# Editing an antibody Fv against a Fic-like C-terminal domain

The target was a protein annotated as containing a Fic-like C-terminal domain, Fic being short for "filamentation induced by cAMP". The site combined helical surfaces, a short stretch of strand, and a loop carrying both acidic and basic side chains.

Target sequence: MIDEVTAVEGAPDVTDQVGTKQGLSKEQVDLLQTCVEEAPITRLMNVAGRSNRTKFRAAVLNPLLDSGLIEMTQPDSPRSPTQKYRLTALGKQILAKNKG

Starting antibody Fv: VH: QVQLQQPGAELVKPGASVKLSCKASGYYAQYLHLHWVKQRPGHGLEWIGEIDIHNGKTNYNEKIQKKATLTADKSSSTAFMQLSSLTSEDSAVYYCARSVNKTVFLVWGAGTTVTVSS VL: DILLTQSPAILSVSPGERVSFSCRASQSVGESLHWYQQRTNGSPRLLIKYIDELESGIPSRFSGSGSGTDFTLSINSVESEDIANYYCQQGKKGLITFGSGTKLEIK

A model of the two together, with the target as the first chain:
């Protein structure tokens, strides 16, 4: 089943390139699954196959945070060496729909 | 993308109450945390409080909690703020805003201008 | 309560000049310090999050710096469209405070 979302009608997702629906790539789904339990950035980078921390934050991590799918366990100290990321209530809902 | 829609203006009399609305649009808008911010003419921004649309839980700035009551209608993805016992000090623009990471206001409504005039 | 004091209240500069806005917190806010621009009759607009992270779509002439209790927003070459009020904001432990604001005027 393919769901399309248009940005013009106030829908939150846009079709990006090929076959995308709900705005979640396979990489994003894998990262959400990793965040079912709290995960440090190094684990998320490993799951995504990315080694450049700055580029990973800008291109991958920040979009997930800004969409409200994941959250920091220490939101007042985003650069903390003990920082971890976990699913929000929305992230759990989105992941559950993706598994069904 | 999330958008927040507010009515432009409300004219009310002293002593009355007013209920301001902020309608969120976009997928999963019913899961948003929305904040309310007051700005009197010539003044800065003052945080009033926040509400989780999904479960109705609120968190208020204690100094103004007695003035404002926040509610939400999950089915319409709309947050409401009721201001009671209005005085001229309540004349202001009232913004709603969506936070991300609990602390960053990424999306703002256009604001509702409330004028309290006898 | 964490108070944010911005100084000066008004900055008046010529186009092309570098300008800096000061925000001082009464106690540490960690990295939960963000900057907003508000043009006349407009809504606030996020410029900088977490001290120094430029928000997508914001011109690169804007930058942020600081740590602890002292924070700075800078515009390295002011343009006429930058006429606005600028506010810092903290959100430590989910309690939100805005700074008093600094108005930027162009001579």
């Amino acid at each position: 089943m393919i769901d399309e979302v248009t940005a013009v009608e106030g829908a939150p997702d846009v079709t990006d390139q090929v076959g995308t629906k709900q705005g979640l790539s396979k990489e994003q789904v894998d990262l959400l699954q990793t965040c079912v339990e709290e995960a440090p950035i190094t684990r998320l980078m490993n799951v995504a196959g990315r080694s450049n921390r700055t580029k990973f934050r800008a291109a991958v991590l920040n979009p997930l945070l800004d969409s409200g799918l994941i959250e920091m366990t220490q939101p007042d100290s985003p650069r903390s060496p003990t920082q971890k990321y976990r699913l929000t209530a929305l992230g759990k809902q989105i992941l559950a729909k993706n598994k069904g | 993308q999330v958008q927040l829609q507010q009515p432009g203006a409300e004219l009310v009399k002293p002593g009355a109450s007013v209920k301001l609305s902020c309608k969120a649009s976009g997928y999963y808008a019913q899961y948003l945390h929305l904040h309310w911010v007051k700005q009197r003419p010539g003044h800065g921004l003052e945080w009033i409080g926040e509400i989780d649309i999904h479960n109705g839980k609120t968190n208020y700035n204690e100094k103004i909690q007695k003035k404002a009551t926040l509610t939400a209608d999950k089915s319409s993805s709309t947050a409401f703020m009721q201001l009671s016992s209005l005085t001229s000090e309540d004349s202001a623009v009232y913004y709603c805003a969506r936070s991300v990471n609990k602390t960053v206001f990424l999306v703002w409504g256009a604001g509702t201008t409330v004028t309290v005039s006898s | 309560d964490i108070l944010l004091t911005q100084s000066p209240a008004i900055l008046s500069v010529s186009p092309g000049e570098r300008v800096s806005f000061s925000c001082r917190a009464s106690q540490s806010v960690g990295e939960s310090l963000h900057w907003y621009q508000q043009r006349t009759n407009g809504s606030p607009r996020l410029l900088i999050k977490y001290i120094d992270e430029l928000e997508s779509g914001i011109p690169s002439r804007f930058s942020g710096s600081g740590s602890g209790t002292d924070f700075t927003l800078s515009i390295n070459s002011v343009e006429s469209e930058d006429i606005a009020n600028y506010y810092c904001q903290q959100g430590k432990k989910g309690l939100i405070t805005f700074g008093s604001g600094t108005k930027l005027e162009i001579k």

Residues are numbered sequentially along each chain, without an antibody numbering scheme. All structures and outcomes here are model predictions, plausible but unchecked by experiment. Each step was made on, and compared with, the baseline, meaning the best design up to that point.

## Step 1: heavy-chain N101I and light-chain G91S

Heavy-chain N101I together with light-chain G91S was predicted to bind far more weakly. N101, in CDR-H3, had rested against target M72, while G91, in CDR-L3, only grazed target D76. Isoleucine removed a polar amide and serine added a side chain where there had been none. The model could not place this variant reliably, and neither edit could be singled out.

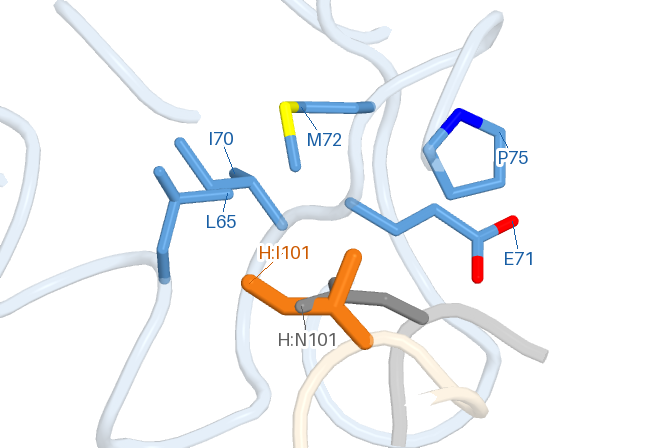
Heavy-chain N101I near target L65, I70, E71 and M72, with the old side chain gray, the new one orange and the target's residues blue. Here and below, any dashes link polar atoms that lie close in one sampled model; the text counts only contacts that most of the models share.

## Step 2: heavy-chain N101I and light-chain E31W

Pairing heavy-chain N101I with light-chain E31W also came out far behind in the prediction. E31, in CDR-L1, had lain along the target's S77–R79 loop, hydrogen bonding to the backbones of D76 and R79 and forming a salt bridge with R79. Tryptophan is bulky and cannot supply that charge. No dependable complex emerged, and either edit could have been responsible.

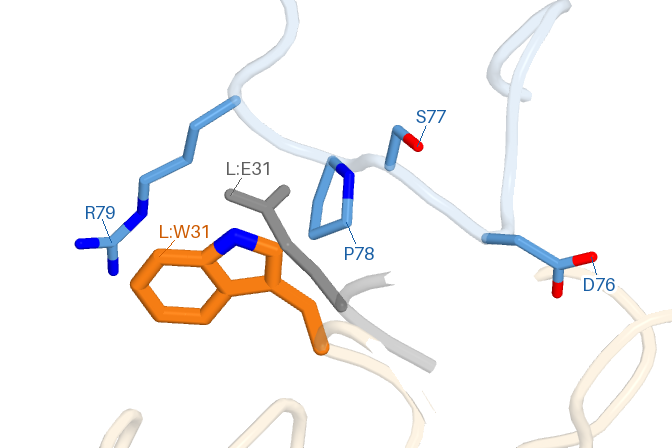
Light-chain E31W beside target D76, S77, P78 and R79.

## Step 3: heavy-chain Y28F

Heavy-chain Y28F left predicted binding about the same, and the baseline stayed. This CDR-H1 tyrosine had leaned on target L90 and I94 and hydrogen bonded to K97. Phenylalanine gave up that bond, kept both hydrophobic contacts and also reached target Q22 and L69. The ring seemed to matter more than its hydroxyl.

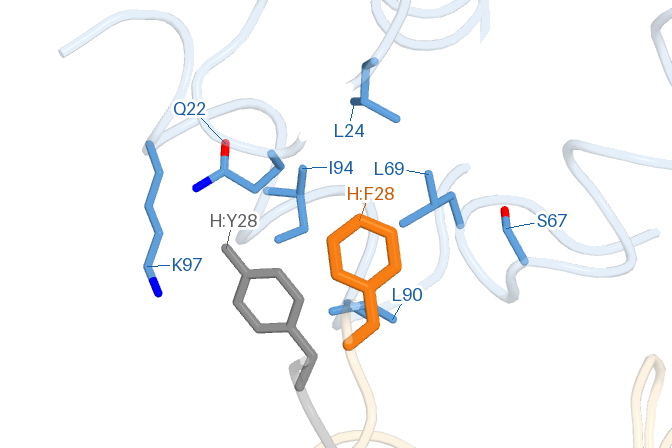
Heavy-chain Y28F among target Q22, L69, L90, I94 and K97.

## Step 4: heavy-chain N101E

With heavy-chain N101E alone, predicted binding was much weaker. The asparagine had touched target M72, but the glutamate variant had no trustworthy placement. A carboxylate here would probably face target E71 and nearby backbone carbonyls, meeting a like charge with no hydrogen to donate.

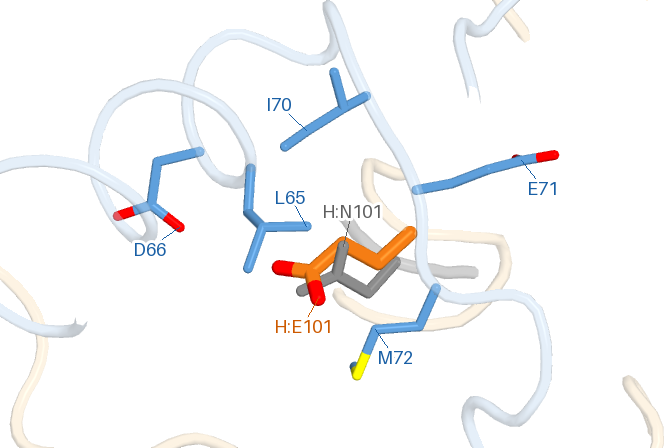
Heavy-chain N101E near target L65, D66, I70, E71 and M72.

## Step 5: light-chain E53D

Light-chain E53D was computed to be unfavorable. E53, in CDR-L2, had formed a salt bridge with target R79. The aspartate only brushed target N62 and R79, and the Fv shifted on the target. The charge was unchanged, so the likely problem was reach, aspartate being one methylene shorter.

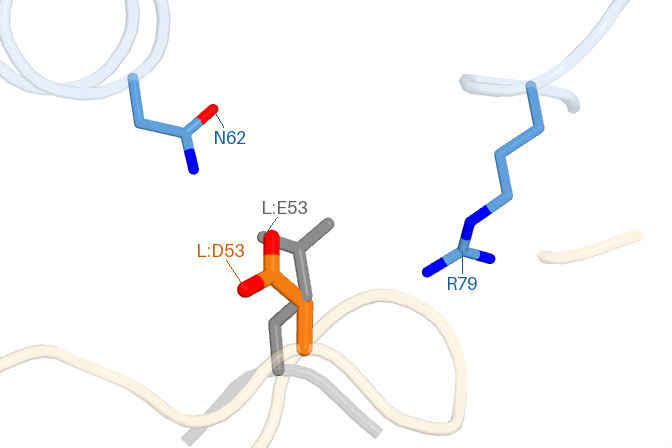
Light-chain E53D with target N62 and R79.

## Step 6: light-chain D52S

The light-chain D52S variant was expected to be a weaker binder. D52 had been another CDR-L2 salt-bridge partner of target R79, a role that neutral serine cannot fill. The complex became too uncertain to read contacts from, but the outcome suggested that the neighboring acids could not cover for this one.

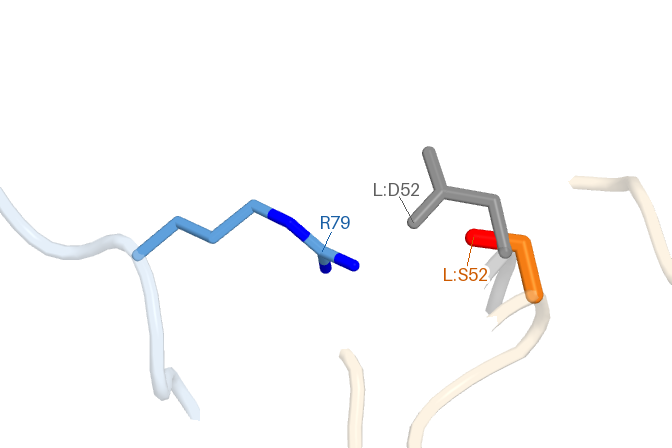
Light-chain D52S next to target R79.

## Step 7: light-chain Y50F and D52R

Light-chain Y50F plus D52R came out behind in the prediction. F50 kept the tyrosine's contacts with target M72 and P78 but lacked its backbone hydrogen bond to R79. R52 replaced a salt bridge with a positive charge close to that same arginine. Elsewhere, heavy-chain K102 gained target P75, while heavy-chain Y28 lost its bond to K97 and light-chain E31 lost S77. Losing the acid was a plausible cause, consistent with D52S, though Y50F was not tested alone.

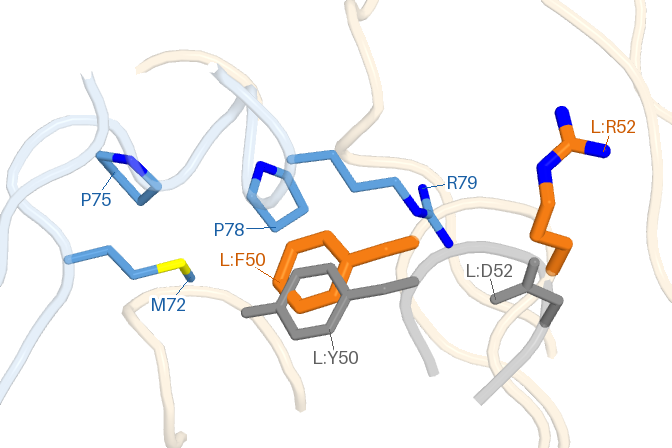
Light-chain Y50F and D52R with target M72, P75, P78 and R79.

## Step 8: heavy-chain G26T

Heavy-chain G26T made no real difference to predicted binding and was not kept. Neither glycine nor threonine at this CDR-H1 position held a steady contact with the target. The Fv shifted, and heavy-chain Y28 lost its contact with target I94 and its bond to K97, apparently at no net cost.

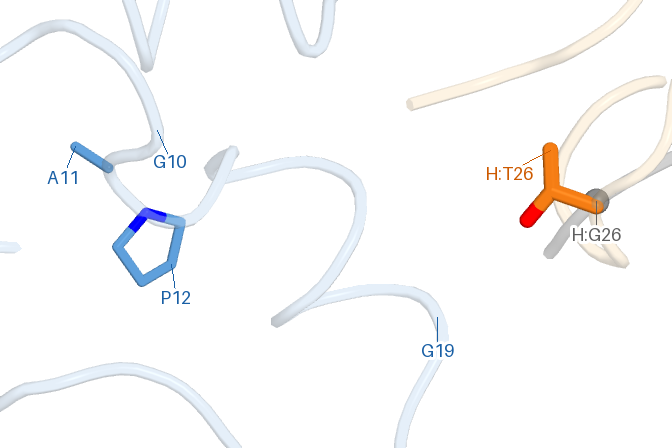
Heavy-chain G26T with target G10, A11, P12 and G19.

## Step 9: heavy-chain Y31R and R98K

The combination of heavy-chain Y31R and R98K was predicted to bind more weakly. In CDR-H1, R31 preserved the tyrosine's hydrogen bond to target Q93 but not its packing against L90 and Q93. In CDR-H3, R98 had bonded to the backbones of target D66 and S67, whereas lysine, with its single amino group, reached only D66. Heavy-chain Y28 also lost its bond to K97, and light-chain Y50 left M72. Either edit could have contributed.

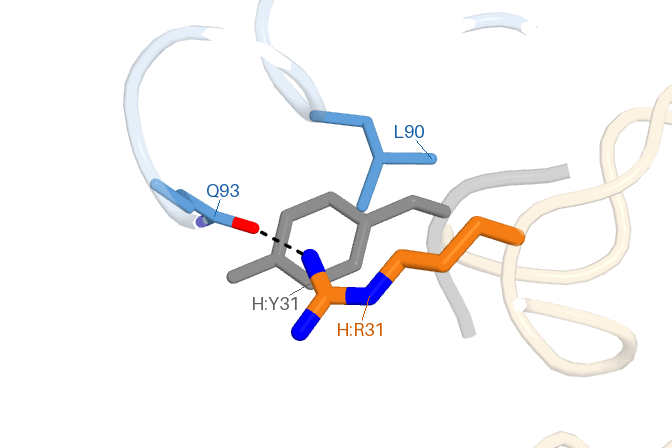
Heavy-chain Y31R beside target L90 and Q93.

## Step 10: heavy-chain N101Q

Heavy-chain N101Q was predicted to bind more tightly and became the baseline. Where asparagine had only touched target M72, glutamine hydrogen bonded to the backbones of L65, I70 and M72 and nestled against L65, E71 and M72. Two bonds went elsewhere, from heavy-chain Y28 to target K97 and from heavy-chain R98 to D66.

The extra methylene probably brought the amide within reach of the target's backbone. This would fit the other variants too: glutamate has the length but cannot donate hydrogen bonds, and isoleucine has no polar side-chain group.

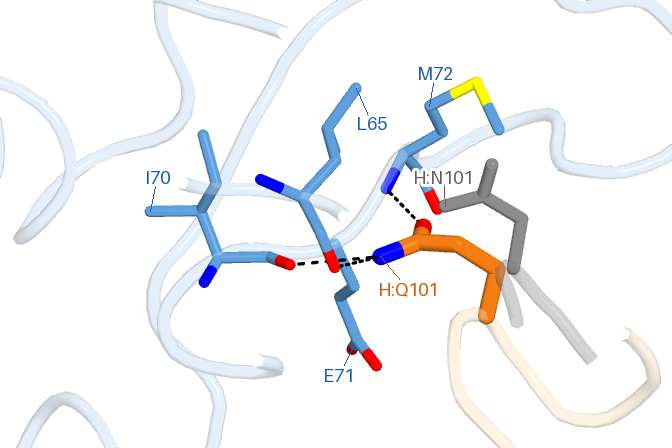
Heavy-chain N101Q against target L65, I70, E71 and M72.

## Step 11: heavy-chain Y27F and Y31L

Heavy-chain Y27F with Y31L came out level in the prediction, so neither was carried forward. In CDR-H1, Y27 had by now been touching target T20 and K21, and F27 met Q22 and I94 instead. L31 still sat against target L90 and Q93, without the hydrogen bond. Heavy-chain Q101 lost its packing against L65, and light-chain E31 its bond to the R79 backbone. Both hydroxyls looked dispensable, although opposing effects could have cancelled.

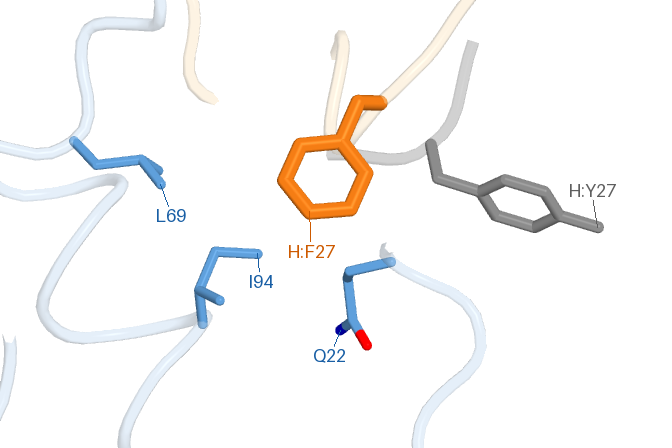
Heavy-chain Y27F with target Q22, L69 and I94, the old binder laid onto the new pose.

## Step 12: light-chain E31L

Predicted binding was far weaker after light-chain E31L. Leucine lay against target P78 and R79, but the salt bridge to R79 and the hydrogen bonds to the D76 and R79 backbones were gone. Hydrophobic contact apparently could not replace a polar network that held the two loops together, in line with the earlier E31W variant.

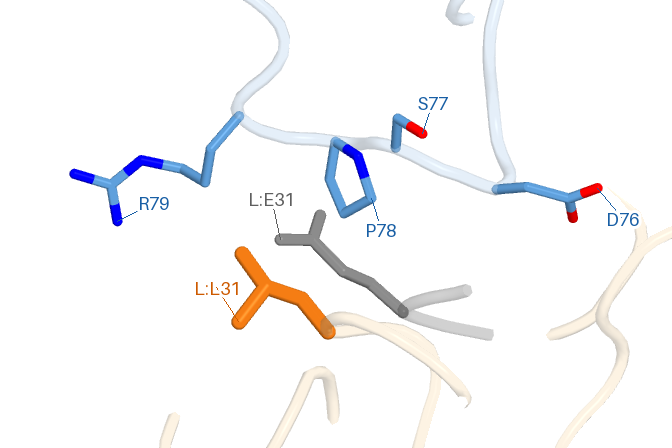
Light-chain E31L along target D76, S77, P78 and R79.

## Step 13: light-chain E55R and K92L

Light-chain E55R and K92L together came out ahead in the prediction, and both joined the baseline. E55, in CDR-L2, had sat close to the like charge of target D66, while R55 made no lasting target contact. In CDR-L3, L92 touched target D76 just as lysine had. Heavy-chain L32 also picked up target V18. Relief of charge repulsion was a reasonable explanation, but the two edits were never separated.

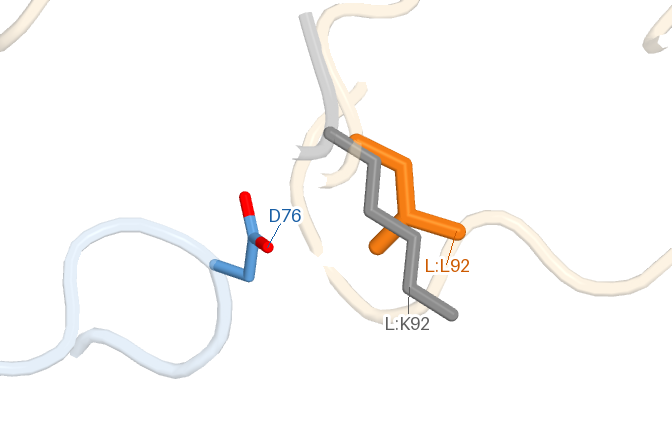
Light-chain K92L next to target D76.

## Step 14: light-chain K93R

Light-chain K93R was computed to be roughly neutral and was dropped. This CDR-L3 position hydrogen bonded to target D76 through its backbone, which arginine did equally well, so swapping one basic side chain for another probably mattered little. Heavy-chain V2 and L32 lost touch with target V18 without an evident penalty.

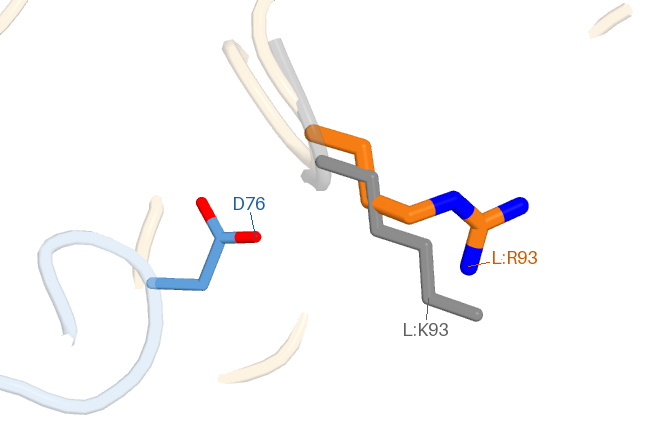
Light-chain K93R next to target D76.

## Step 15: heavy-chain Y31F

Heavy-chain Y31F gave stronger predicted binding and entered the baseline. Phenylalanine retained the tyrosine's contacts with target A89, L90 and Q93, minus the hydrogen bond to Q93. The Fv moved, with heavy-chain Q1 gaining a backbone hydrogen bond to target D16 while heavy-chain V2 and L32 left V18. A nonpolar ring may suit this partly hydrophobic helix face, but the local contacts alone did not explain the gain.

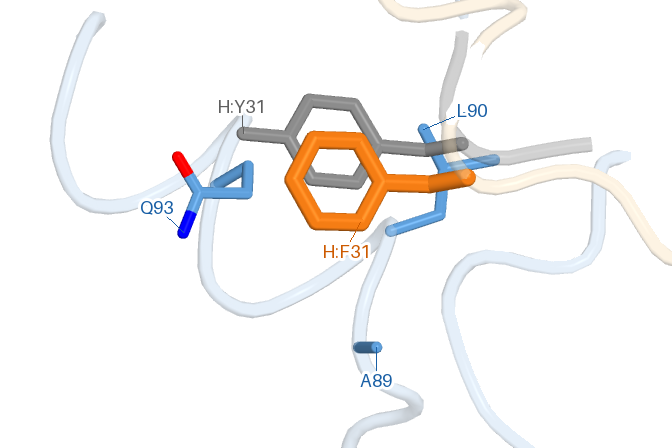
Heavy-chain Y31F against target A89, L90 and Q93.

## Step 16: heavy-chain F31Y and light-chain G30N

The reversion heavy-chain F31Y, combined with light-chain G30N, left predicted binding about unchanged, and the baseline stayed. Y31 recovered its bond to target Q93. In CDR-L1, N30 skimmed target D76 and S77, where glycine had skimmed only D76. As the Fv shifted, heavy-chain Y27 traded target V18 for T20, light-chain S32 gained D76, and heavy-chain Q1 lost its bond to D16. The tie cast some doubt on how firm phenylalanine's advantage was.

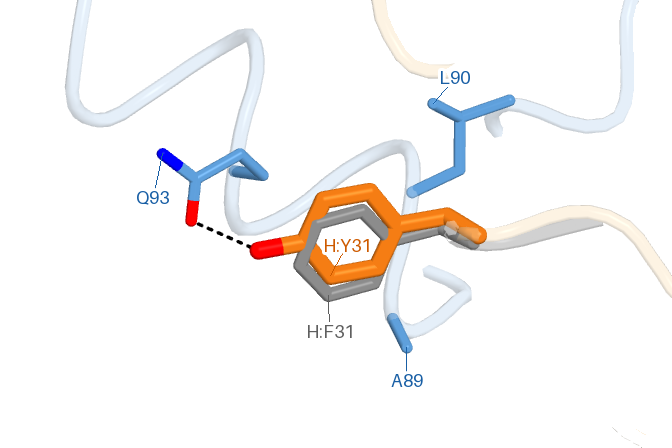
Heavy-chain F31Y against target A89, L90 and Q93.

## Step 17: heavy-chain Y28G

Heavy-chain Y28G was expected to be a weaker binder. Tyrosine had covered target L90, Q93, I94 and K97, while glycine made only glancing contact with L90. The Fv shifted and heavy-chain Y27 reached target T20, evidently without compensating. Since phenylalanine had been tolerated here, the loss probably came from removing the ring, perhaps along with a floppier loop.

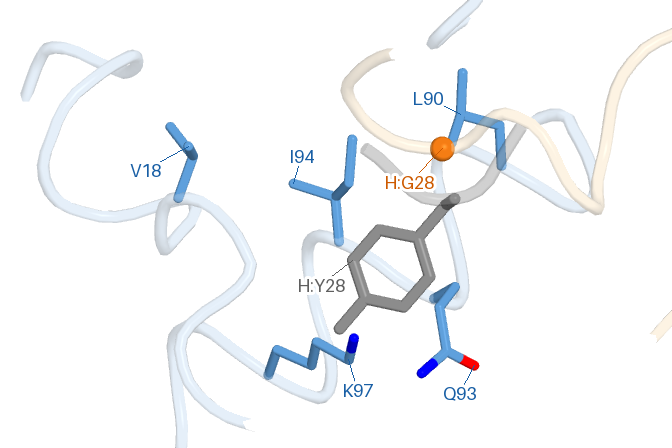
Heavy-chain Y28G with target V18, L90, Q93, I94 and K97.

## Step 18: light-chain G30N

On its own, light-chain G30N neither helped nor hurt predicted binding, and it was not kept. Asparagine made fuller contact with target D76 than glycine had, but added no hydrogen bond. Extra contact at this spot seemed to be worth little.

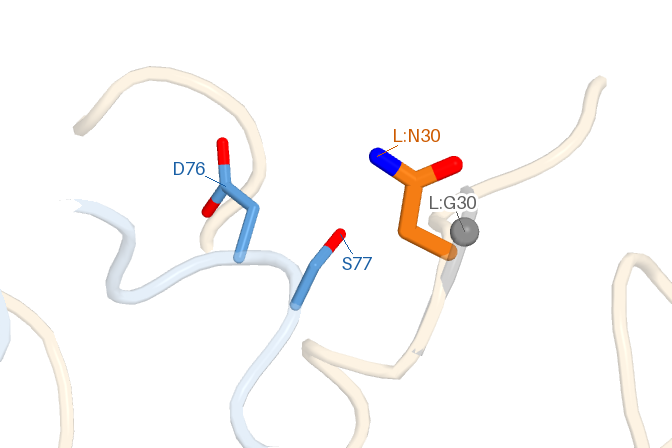
Light-chain G30N beside target D76 and S77.

## The best design

The best design carried heavy-chain Y31F and N101Q with light-chain E55R and K92L. It was predicted to bind far more tightly than the starting Fv, and its interface was modelled with confidence.

Final sequence: VH: QVQLQQPGAELVKPGASVKLSCKASGYYAQFLHLHWVKQRPGHGLEWIGEIDIHNGKTNYNEKIQKKATLTADKSSSTAFMQLSSLTSEDSAVYYCARSVQKTVFLVWGAGTTVTVSS VL: DILLTQSPAILSVSPGERVSFSCRASQSVGESLHWYQQRTNGSPRLLIKYIDELRSGIPSRFSGSGSGTDFTLSINSVESEDIANYYCQQGLKGLITFGSGTKLEIK

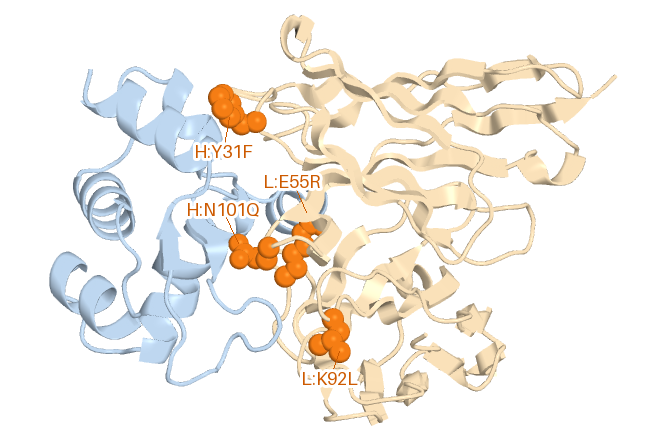
The whole final complex, with the target pale blue, the binder pale orange and the side chains that differ from the start as orange spheres.

## What this target wants from a binder

The predictions favored acids around target R79: glutamate at light-chain 31, aspartate at 52 and a full-length glutamate at 53. Every variant that removed, shortened or reversed one of these was predicted to bind more weakly. Beside them, light-chain Y50 covered target M72 and P78.

At heavy-chain 101, the predictions favored glutamine, a neutral amide long enough to bond to the backbones of target L65, I70 and M72. Glutamate should be avoided there, and isoleucine looked poor, though it was only tried alongside other edits.

On the target helix spanning A89 to K97, the predictions favored ring packing, with hydroxyls optional. Heavy-chain 28 took tyrosine or phenylalanine but not glycine. Heavy-chain 31 did best with phenylalanine, with some doubt over its lead on tyrosine, while leucine appeared tolerable and arginine doubtful.

Around target D66, the favored design kept light-chain K49 as a salt-bridge partner, heavy-chain V100 and L106 for packing, and heavy-chain R98 bonded to the neighboring S67 backbone. It also avoided an acid at light-chain 55, although that predicted benefit could not be separated from light-chain K92L.